User: A proline in a proline-rich loop lies at the heart of this site on deoxynucleoside kinase-like isoform X1 from Paramacrobiotus metropolitanus. How does the nanobody meet it?

Target: MSPPIVIIEGNIGCGKSNLLQYLKTDSRIQVFEEPIELWTTKDNKNLLELMYKEPQLYSFDFQNLVMESMMTQRQRPESGKVVVFERSIFSARYVFAENLYHNKMLTNQEHEQLNQQFKENVLQHHPVNLIIYMRVDVETLQNRIARRGRKEEASVTKTYIEQLNHLYDNWLLRKHFPAPCPISTVDATMVSGNLYPYVKEKVLRAIL

Starting nanobody: EVQLVESGGGLVQAGGSLRLSCVASGITYGLYSMAWYRQPPGNERDWVATIWGDSLNYADSVKGRFTVSRDNAKNTLYLQMNSLEPEDTATYYCWDLIDEIWGQGTLVTVSS

Structure prediction before any mutation:
Amino acid sequence: MSPPIVIIEGNIGCGKSNLLQYLKTDSRIQVFEEPIELWTTKDNKNLLELMYKEPQLYSFDFQNLVMESMMTQRQRPESGKVVVFERSIFSARYVFAENLYHNKMLTNQEHEQLNQQFKENVLQHHPVNLIIYMRVDVETLQNRIARRGRKEEASVTKTYIEQLNHLYDNWLLRKHFPAPCPISTVDATMVSGNLYPYVKEKVLRAIL
Amino acid sequence: EVQLVESGGGLVQAGGSLRLSCVASGITYGLYSMAWYRQPPGNERDWVATIWGDSLNYADSVKGRFTVSRDNAKNTLYLQMNSLEPEDTATYYCWDLIDEIWGQGTLVTVSS
């Protein structure tokens, strides 16, 4: 029997990492973060940085790495816990690859190949019980990214963040692409003492 | 070419029942991952239920009243709706997650 699966979704800078560290403190929850170390080191390449600097050259390879690494994580859940993932193949398809395609950083053929891989990955994916959408306004996102200082994000523009926010909203609020499970939208623009306990309660309800 | 056709909608009194059907043709991986959504008048589409492999999930507002099933031999997804309430009034859509297509919808009106 598959463990309950919850996905934490949100734009770059929405505060997912701090939330995930909080969730790890509960022994009933197993957390898998995005495997960024793999994206920045595989084959002695920082593919994340290359994708931001030269997206027409590296977007296809990067998106393949993202999907492959996310599916590898899906094979390691512990029984008896709620499993939480940072993002998903669904956001890779509906938000990040879709944005790259709209901006012509993927050819029609590359986009179709990624979509075919997505379809195959869905067949192998465990059913998802809940998506939590951590929604944050663009200005707050940009400020958080600047303070974080990750060198790969030095060229991330306000326009790029706006495009991703729009695509997340189109997917998770406006339902232009449906999710295969319930969506819980959380306003994470202002981090308060109640935010993380509130999200944890939603995660733990997936056991029920 | 993939096509989803919903049917079975209509006018029903509160407390009544309807069974919706979604007939699929040309779908690549069968009815493996399918969902029902609904769009109340003047509102956005809301998730209702998903069947994904052997897993079934329902929105809190419909749990215990609605049941999803499928008949793979007929390529048909069903939504059995019981104990209908006026708030269930909507156009109901089926969705194929893998082929990423919507049906055209079928209108359900629940009168008090």

Advisor: Structures and effects on binding are all computed here, not measured. Numbering runs sequentially along each chain, without an antibody scheme.

That proline is target P180, contacted by the binder's T50, W52 and L97. Framework residues Y37, R45, W47 and W102 line the same loop. On the target's helices, binder I98 rests against K119, V122 and L123, while binder D99 and E100 form salt bridges with K119 and R93.

User: What do Y29G, S55K and I98L do to the starting design?

Advisor: They are predicted to impair binding. Glycine gives up Y29's hydrogen bond to target Q116 and its packing against L123. The other new side chains keep their partners, so the missing tyrosine is a plausible cause, though it isn't isolated.

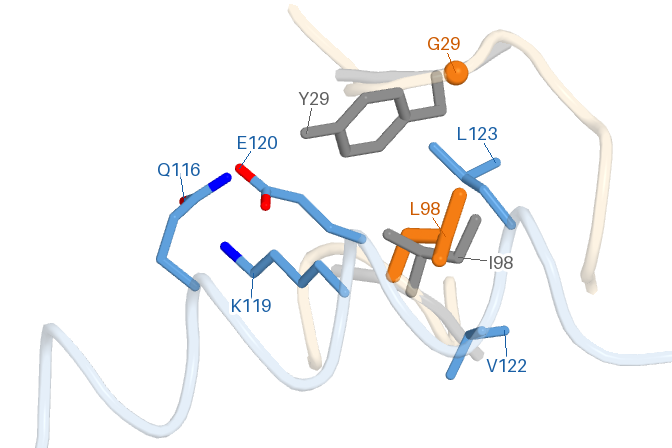
I98L and Y29G near target Q116, K119 and L123, with old side chains gray, new ones orange and target residues blue. Here and below, any dashes link polar atoms that lie close in one sampled model; some don't hold up in repeat predictions, and the text doesn't count them.

User: How about L97Y, D99G and E100I in CDR3?

Advisor: This variant is a far poorer predicted binder, with no reliable placement on the target. It removes the acids that pair with target K119 and R93 and enlarges the leucine beside F90 and P180. Any of these could contribute.

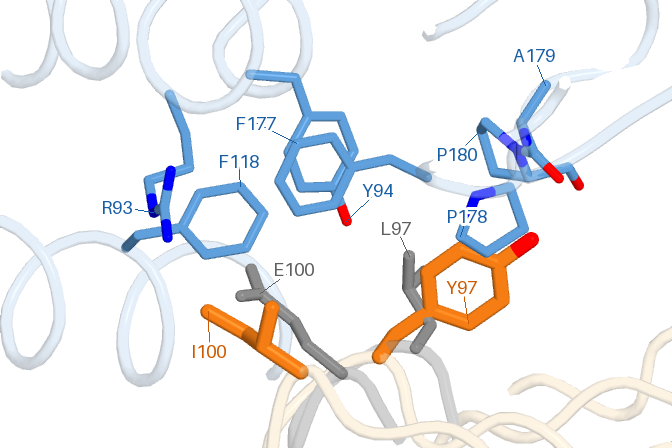
L97Y and E100I with target R93, Y94 and P180.

User: And W52K, I98Y and D99E?

Advisor: They are expected to reduce affinity sharply, and the complex becomes uncertain. W52 normally spreads across target F90, V122, P127, V128 and P180. Lysine seems ill suited to that nonpolar surface, but its effect can't be separated from the others.

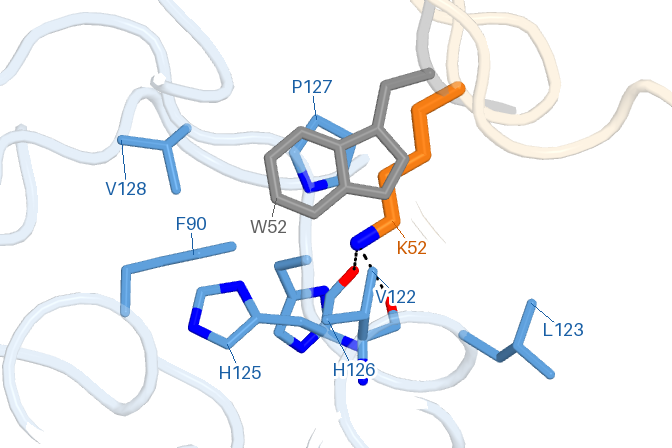
W52K among target F90, V122, P127 and V128.

User: What happens with N57L alone?

Advisor: It is predicted to improve binding and becomes the running best. In CDR2, the asparagine only grazes target V128 and N129. Leucine settles against N129, and binder W52 gains contact with target H125, suggesting a snugger fit along this loop.

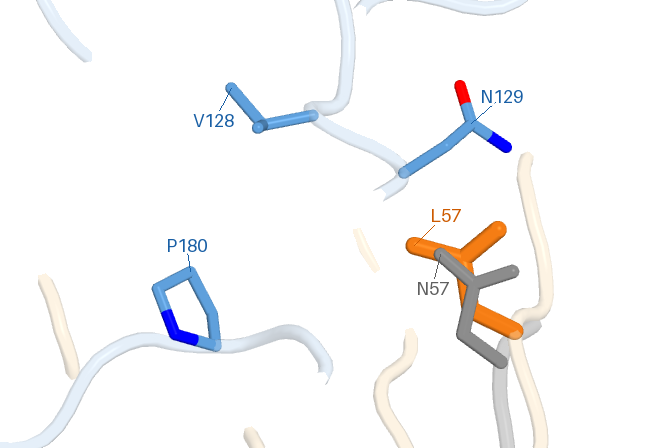
N57L beside target V128, N129 and P180.

User: Suppose Y29N, S33F and L97Q are added.

Advisor: The result is expected to be a weaker binder. F33 reaches target F90, V122 and P180, and Q97 hydrogen-bonds to Y94. However, position 29 loses its bond to target Q116, and binder W52 lets go of V122 and P180. The phenylalanine may be competing for the tryptophan's surface.

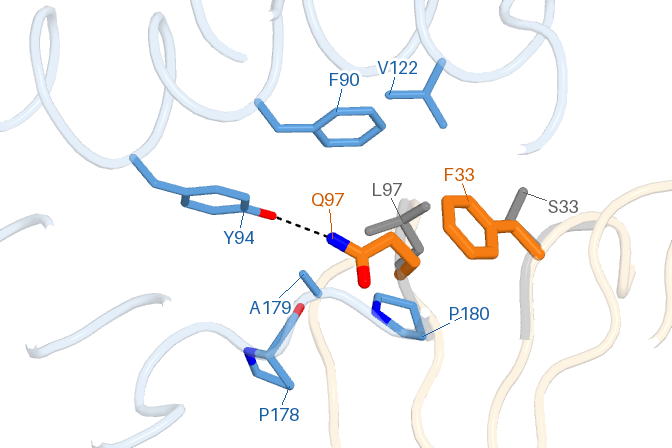
L97Q and S33F near target F90, Y94, V122 and P180.

User: What about S33N with I98P?

Advisor: The pair is predicted to be damaging. Proline keeps only target K119 of isoleucine's three partners, and N33 hardly reaches the surface. Binder Y32 also loses target L123 and W52 loses V122, so thinner coverage of this helix may outweigh a regained salt bridge from D99 to K119.

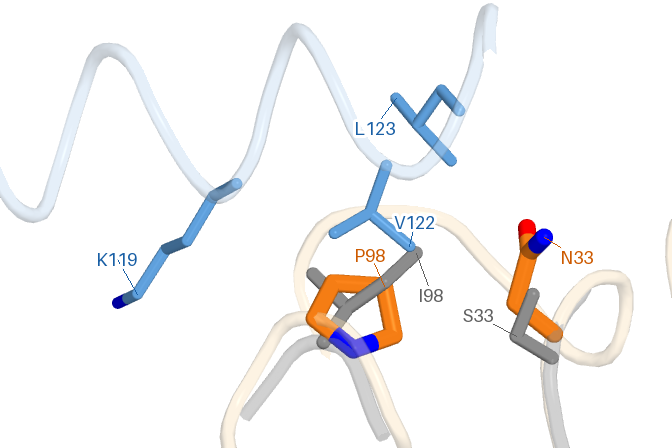
I98P and S33N facing target K119, V122 and L123.

User: How do Y29R and W95I fare?

Advisor: They are expected to enhance affinity, and both join the running best. In CDR1, arginine trades the hydrogen bond to target Q116 for a salt bridge with E120 while still leaning on L123. The smaller I95 keeps target P178, and binder L97 shifts toward that proline, away from F90 and V122. Either edit could supply the gain.

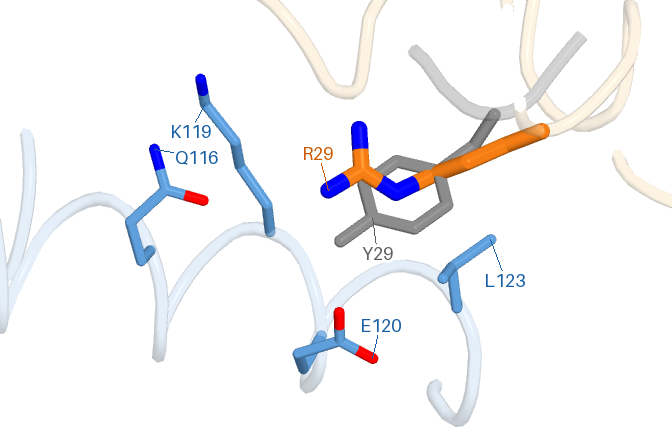
Y29R with target Q116, E120 and L123.

User: What follows from L57W with I98P?

Advisor: Binding is predicted to be greatly impaired. W57 lies against target P127, V128 and N129, while P98 holds V122 and L123 but drops K119. In the binder's framework, R45 releases target K175 and W47 releases P180.

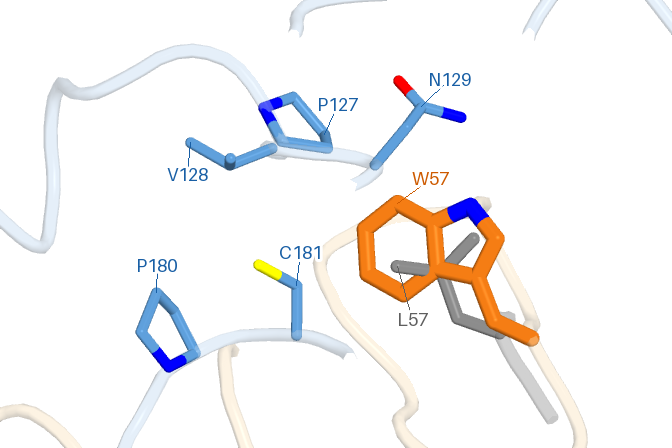
L57W near target P127, V128 and N129.

User: And L57W by itself?

Advisor: It too is a much poorer predicted binder, so the tryptophan suffices for a large loss. It touches target P127, V128 and N129 more firmly than the leucine touches anything, yet binder W47 again loses P180. Its bulk may disturb the neighboring fit, although the contacts explain little of so large a drop.

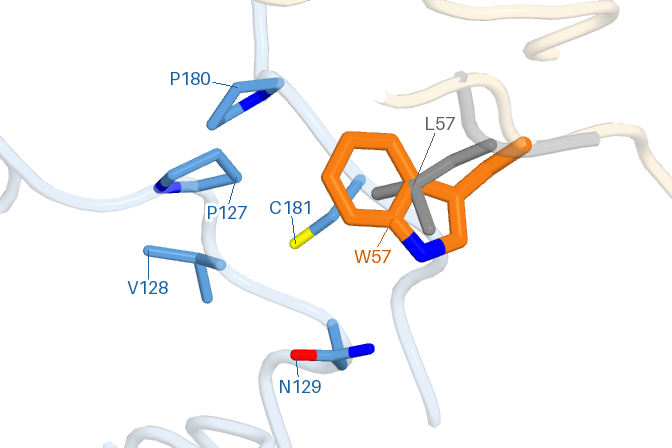
L57W with target P127, N129, P180 and C181.

User: What do I95W, L97I and I98P do together?

Advisor: They are expected to reduce affinity. W95 retains target P178, I97 exchanges P178 for V122, and P98 keeps all of isoleucine's partners. Binder Y37 and R45 stop packing against target K175, which may cost more than that lysine's new salt bridge with binder D46 returns.

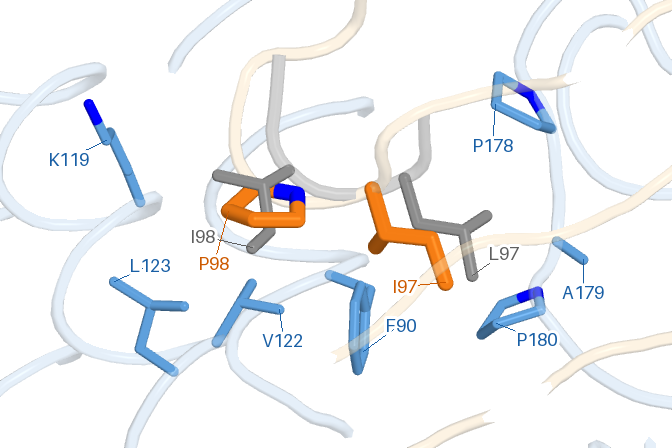
I98P and L97I with target V122, L123, P178 and P180.

User: How about L97Q and D99R?

Advisor: They are predicted to be tolerated, with no clear change, so the running best stays. Glutamine packs against target F90 and P180, while R99 forfeits the salt bridge to K119. Binder R45 loses target K175, but new contacts from binder A35, Y37 and I95 around P180 and C181 may compensate.

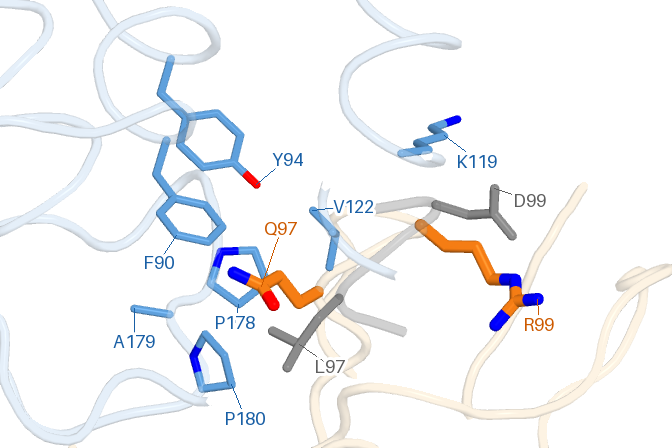
L97Q and D99R near target F90, K119 and P180.

User: What if I95W and L97I are made with I98 left in place?

Advisor: That is expected to be a far weaker binder. I97 keeps target P180 but loses P178, and binder Y37 and R45 again lose packing against K175. Both variants restoring W95 share that loss, hinting that the large ring shifts the framework. The drop is milder in the one with P98.

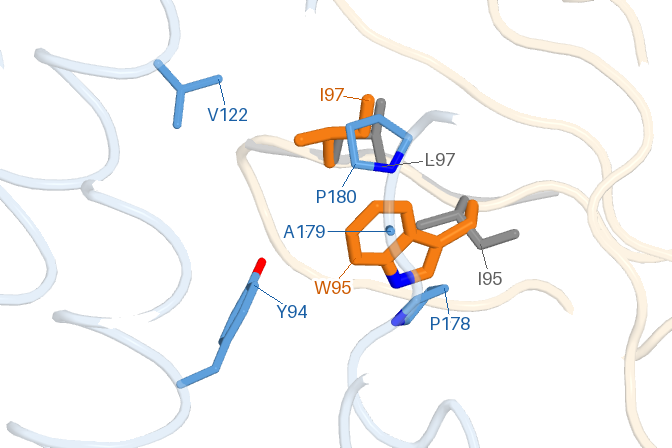
L97I and I95W beside target P178, A179 and P180.

User: What about R29F with L97R?

Advisor: They are predicted to be severely damaging, leaving no trustworthy complex. Phenylalanine cannot replace the salt bridge to target E120, and arginine brings a charge where leucine meets P178 and P180. Either could be responsible.

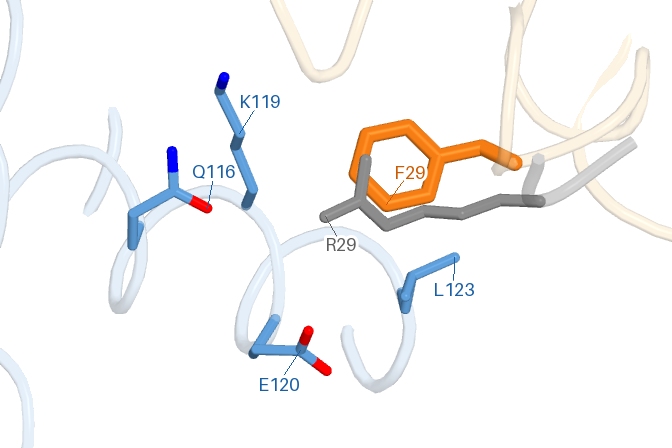
R29F near target E120 and L123, with the variant laid onto the earlier design's pose.

User: And L97K alone?

Advisor: It is predicted to impair binding heavily, again without a dependable pose. Target P178 and P180 offer leucine nonpolar rings but nothing to balance a charge. Since neutral glutamine is tolerated alongside D99R, the positive charge is a likelier problem than polarity as such.

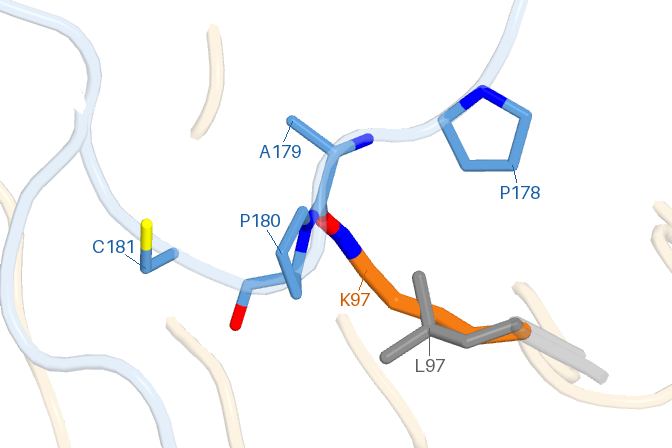
L97K beside target P178, A179 and P180.

User: How do I98F and E100F fare?

Advisor: They give a far poorer predicted binder whose position is unresolved. The edits remove the salt bridge to target R93 and put a large ring where isoleucine fits against K119, V122 and L123. Lost charge pairing and crowding are both plausible.

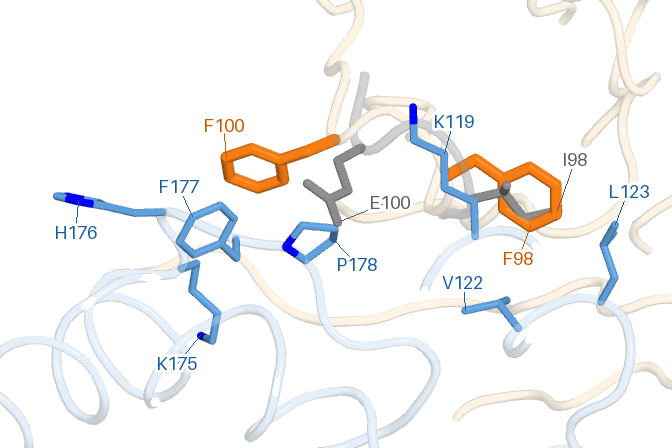
E100F and I98F with target K119, V122, L123 and P178.

User: What do I95V and I98N do?

Advisor: Affinity is expected to fall steeply. Valine still touches target P178. Asparagine gains a hydrogen bond to the backbone of target K119 but abandons the packing against K119, V122 and L123. That looks like a poor trade, though valine may contribute too.

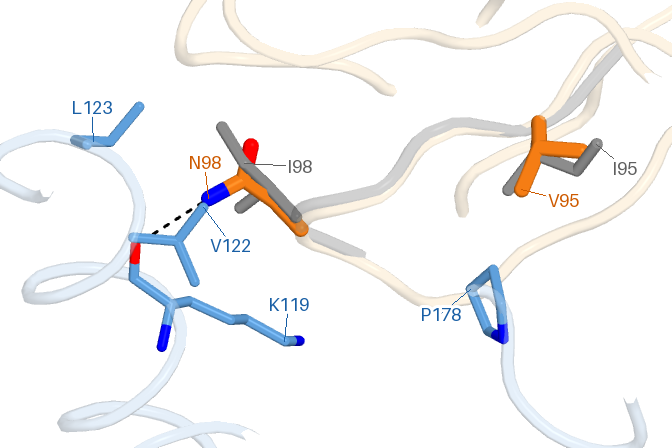
I98N and I95V near target K119, V122, L123 and P178.

User: What about combining S33N, L97I and I98P?

Advisor: This is predicted to improve binding greatly, and all three enter the running best. I97 holds target P178 and P180, P98 covers V122 and L123, and N33 only brushes the helix. Binder W52 gains a hydrogen bond to the backbone of target H125, L57 reaches C181 and D99 packs against K119, although Y32 and W47 each lose a contact.

All three edits also appear in poorer variants, but never together with R29 and I95. Proline may stiffen CDR3 in a shape that suits these neighbors, though no edit can take sole credit.

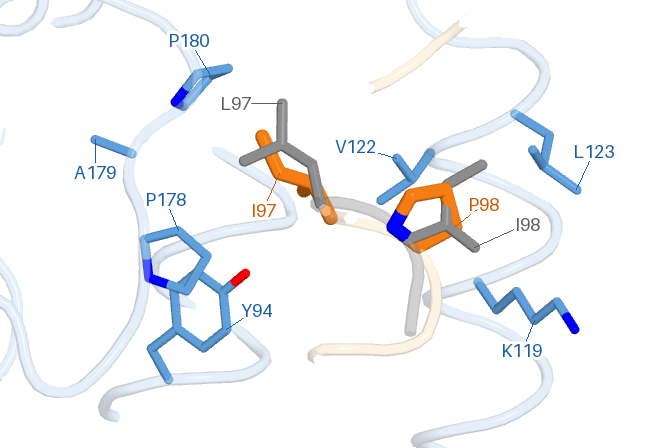
L97I and I98P against target V122, L123, P178 and P180.

User: And T50Y, W52I and P98E?

Advisor: They are expected to make a much weaker binder, with no convincing placement. They remove the threonine that hydrogen-bonds to the backbone of target P180, shrink the broadly packed tryptophan and set a charge against V122 and L123. Their separate effects are unknown.

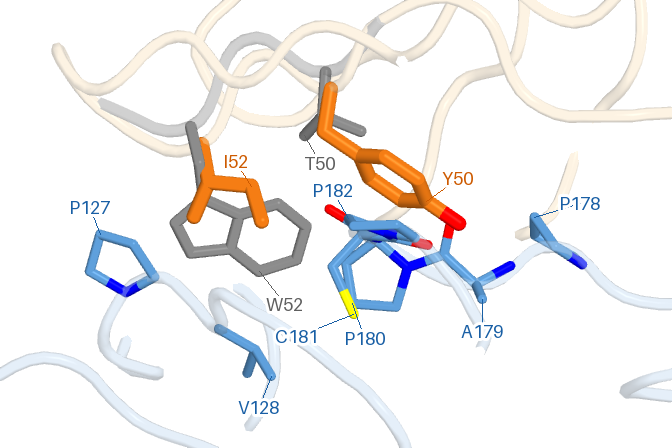
W52I and T50Y near target P127, V128 and P180, with the variant laid onto the earlier design's pose.

User: Which design is best overall, and what does this target want?

Advisor: The best carries Y29R, S33N, N57L, W95I, L97I and I98P. It is a far better predicted binder than the start, with a confidently modelled interface.

Final nanobody: EVQLVESGGGLVQAGGSLRLSCVASGITRGLYNMAWYRQPPGNERDWVATIWGDSLLYADSVKGRFTVSRDNAKNTLYLQMNSLEPEDTATYYCIDIPDEIWGQGTLVTVSS

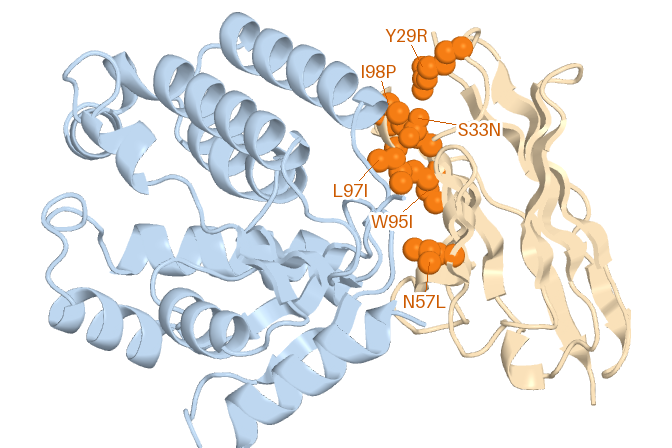
The whole final complex, with the target pale blue, the binder pale orange and side chains that differ from the start as orange spheres.

The predictions favor compact nonpolar side chains at binder positions 95, 97 and 98, with isoleucines against target P178 and P180 and, in that company, proline against V122 and L123. In CDR2, they favor leucine at 57 and retain W52 across target F90, V122 and P127, with T50 bonded to P180's backbone. Framework Y37, R45, W47 and W102 hold the loop from target K175 to P182.

Binder E100 pairs with target R93 and D99 with K119, though the latter bridge appears replaceable. Binder R29 covers target L123, but in the final model it lies near the like-charged K119, so its bridge to E120 is not dependable.

The predictions disfavor tryptophan at 57, positive charge at 97 and, less certainly, tryptophan at 95 or aromatic and polar side chains at 98. They favor judging neighboring edits together, because the same substitution can fare very differently in different company.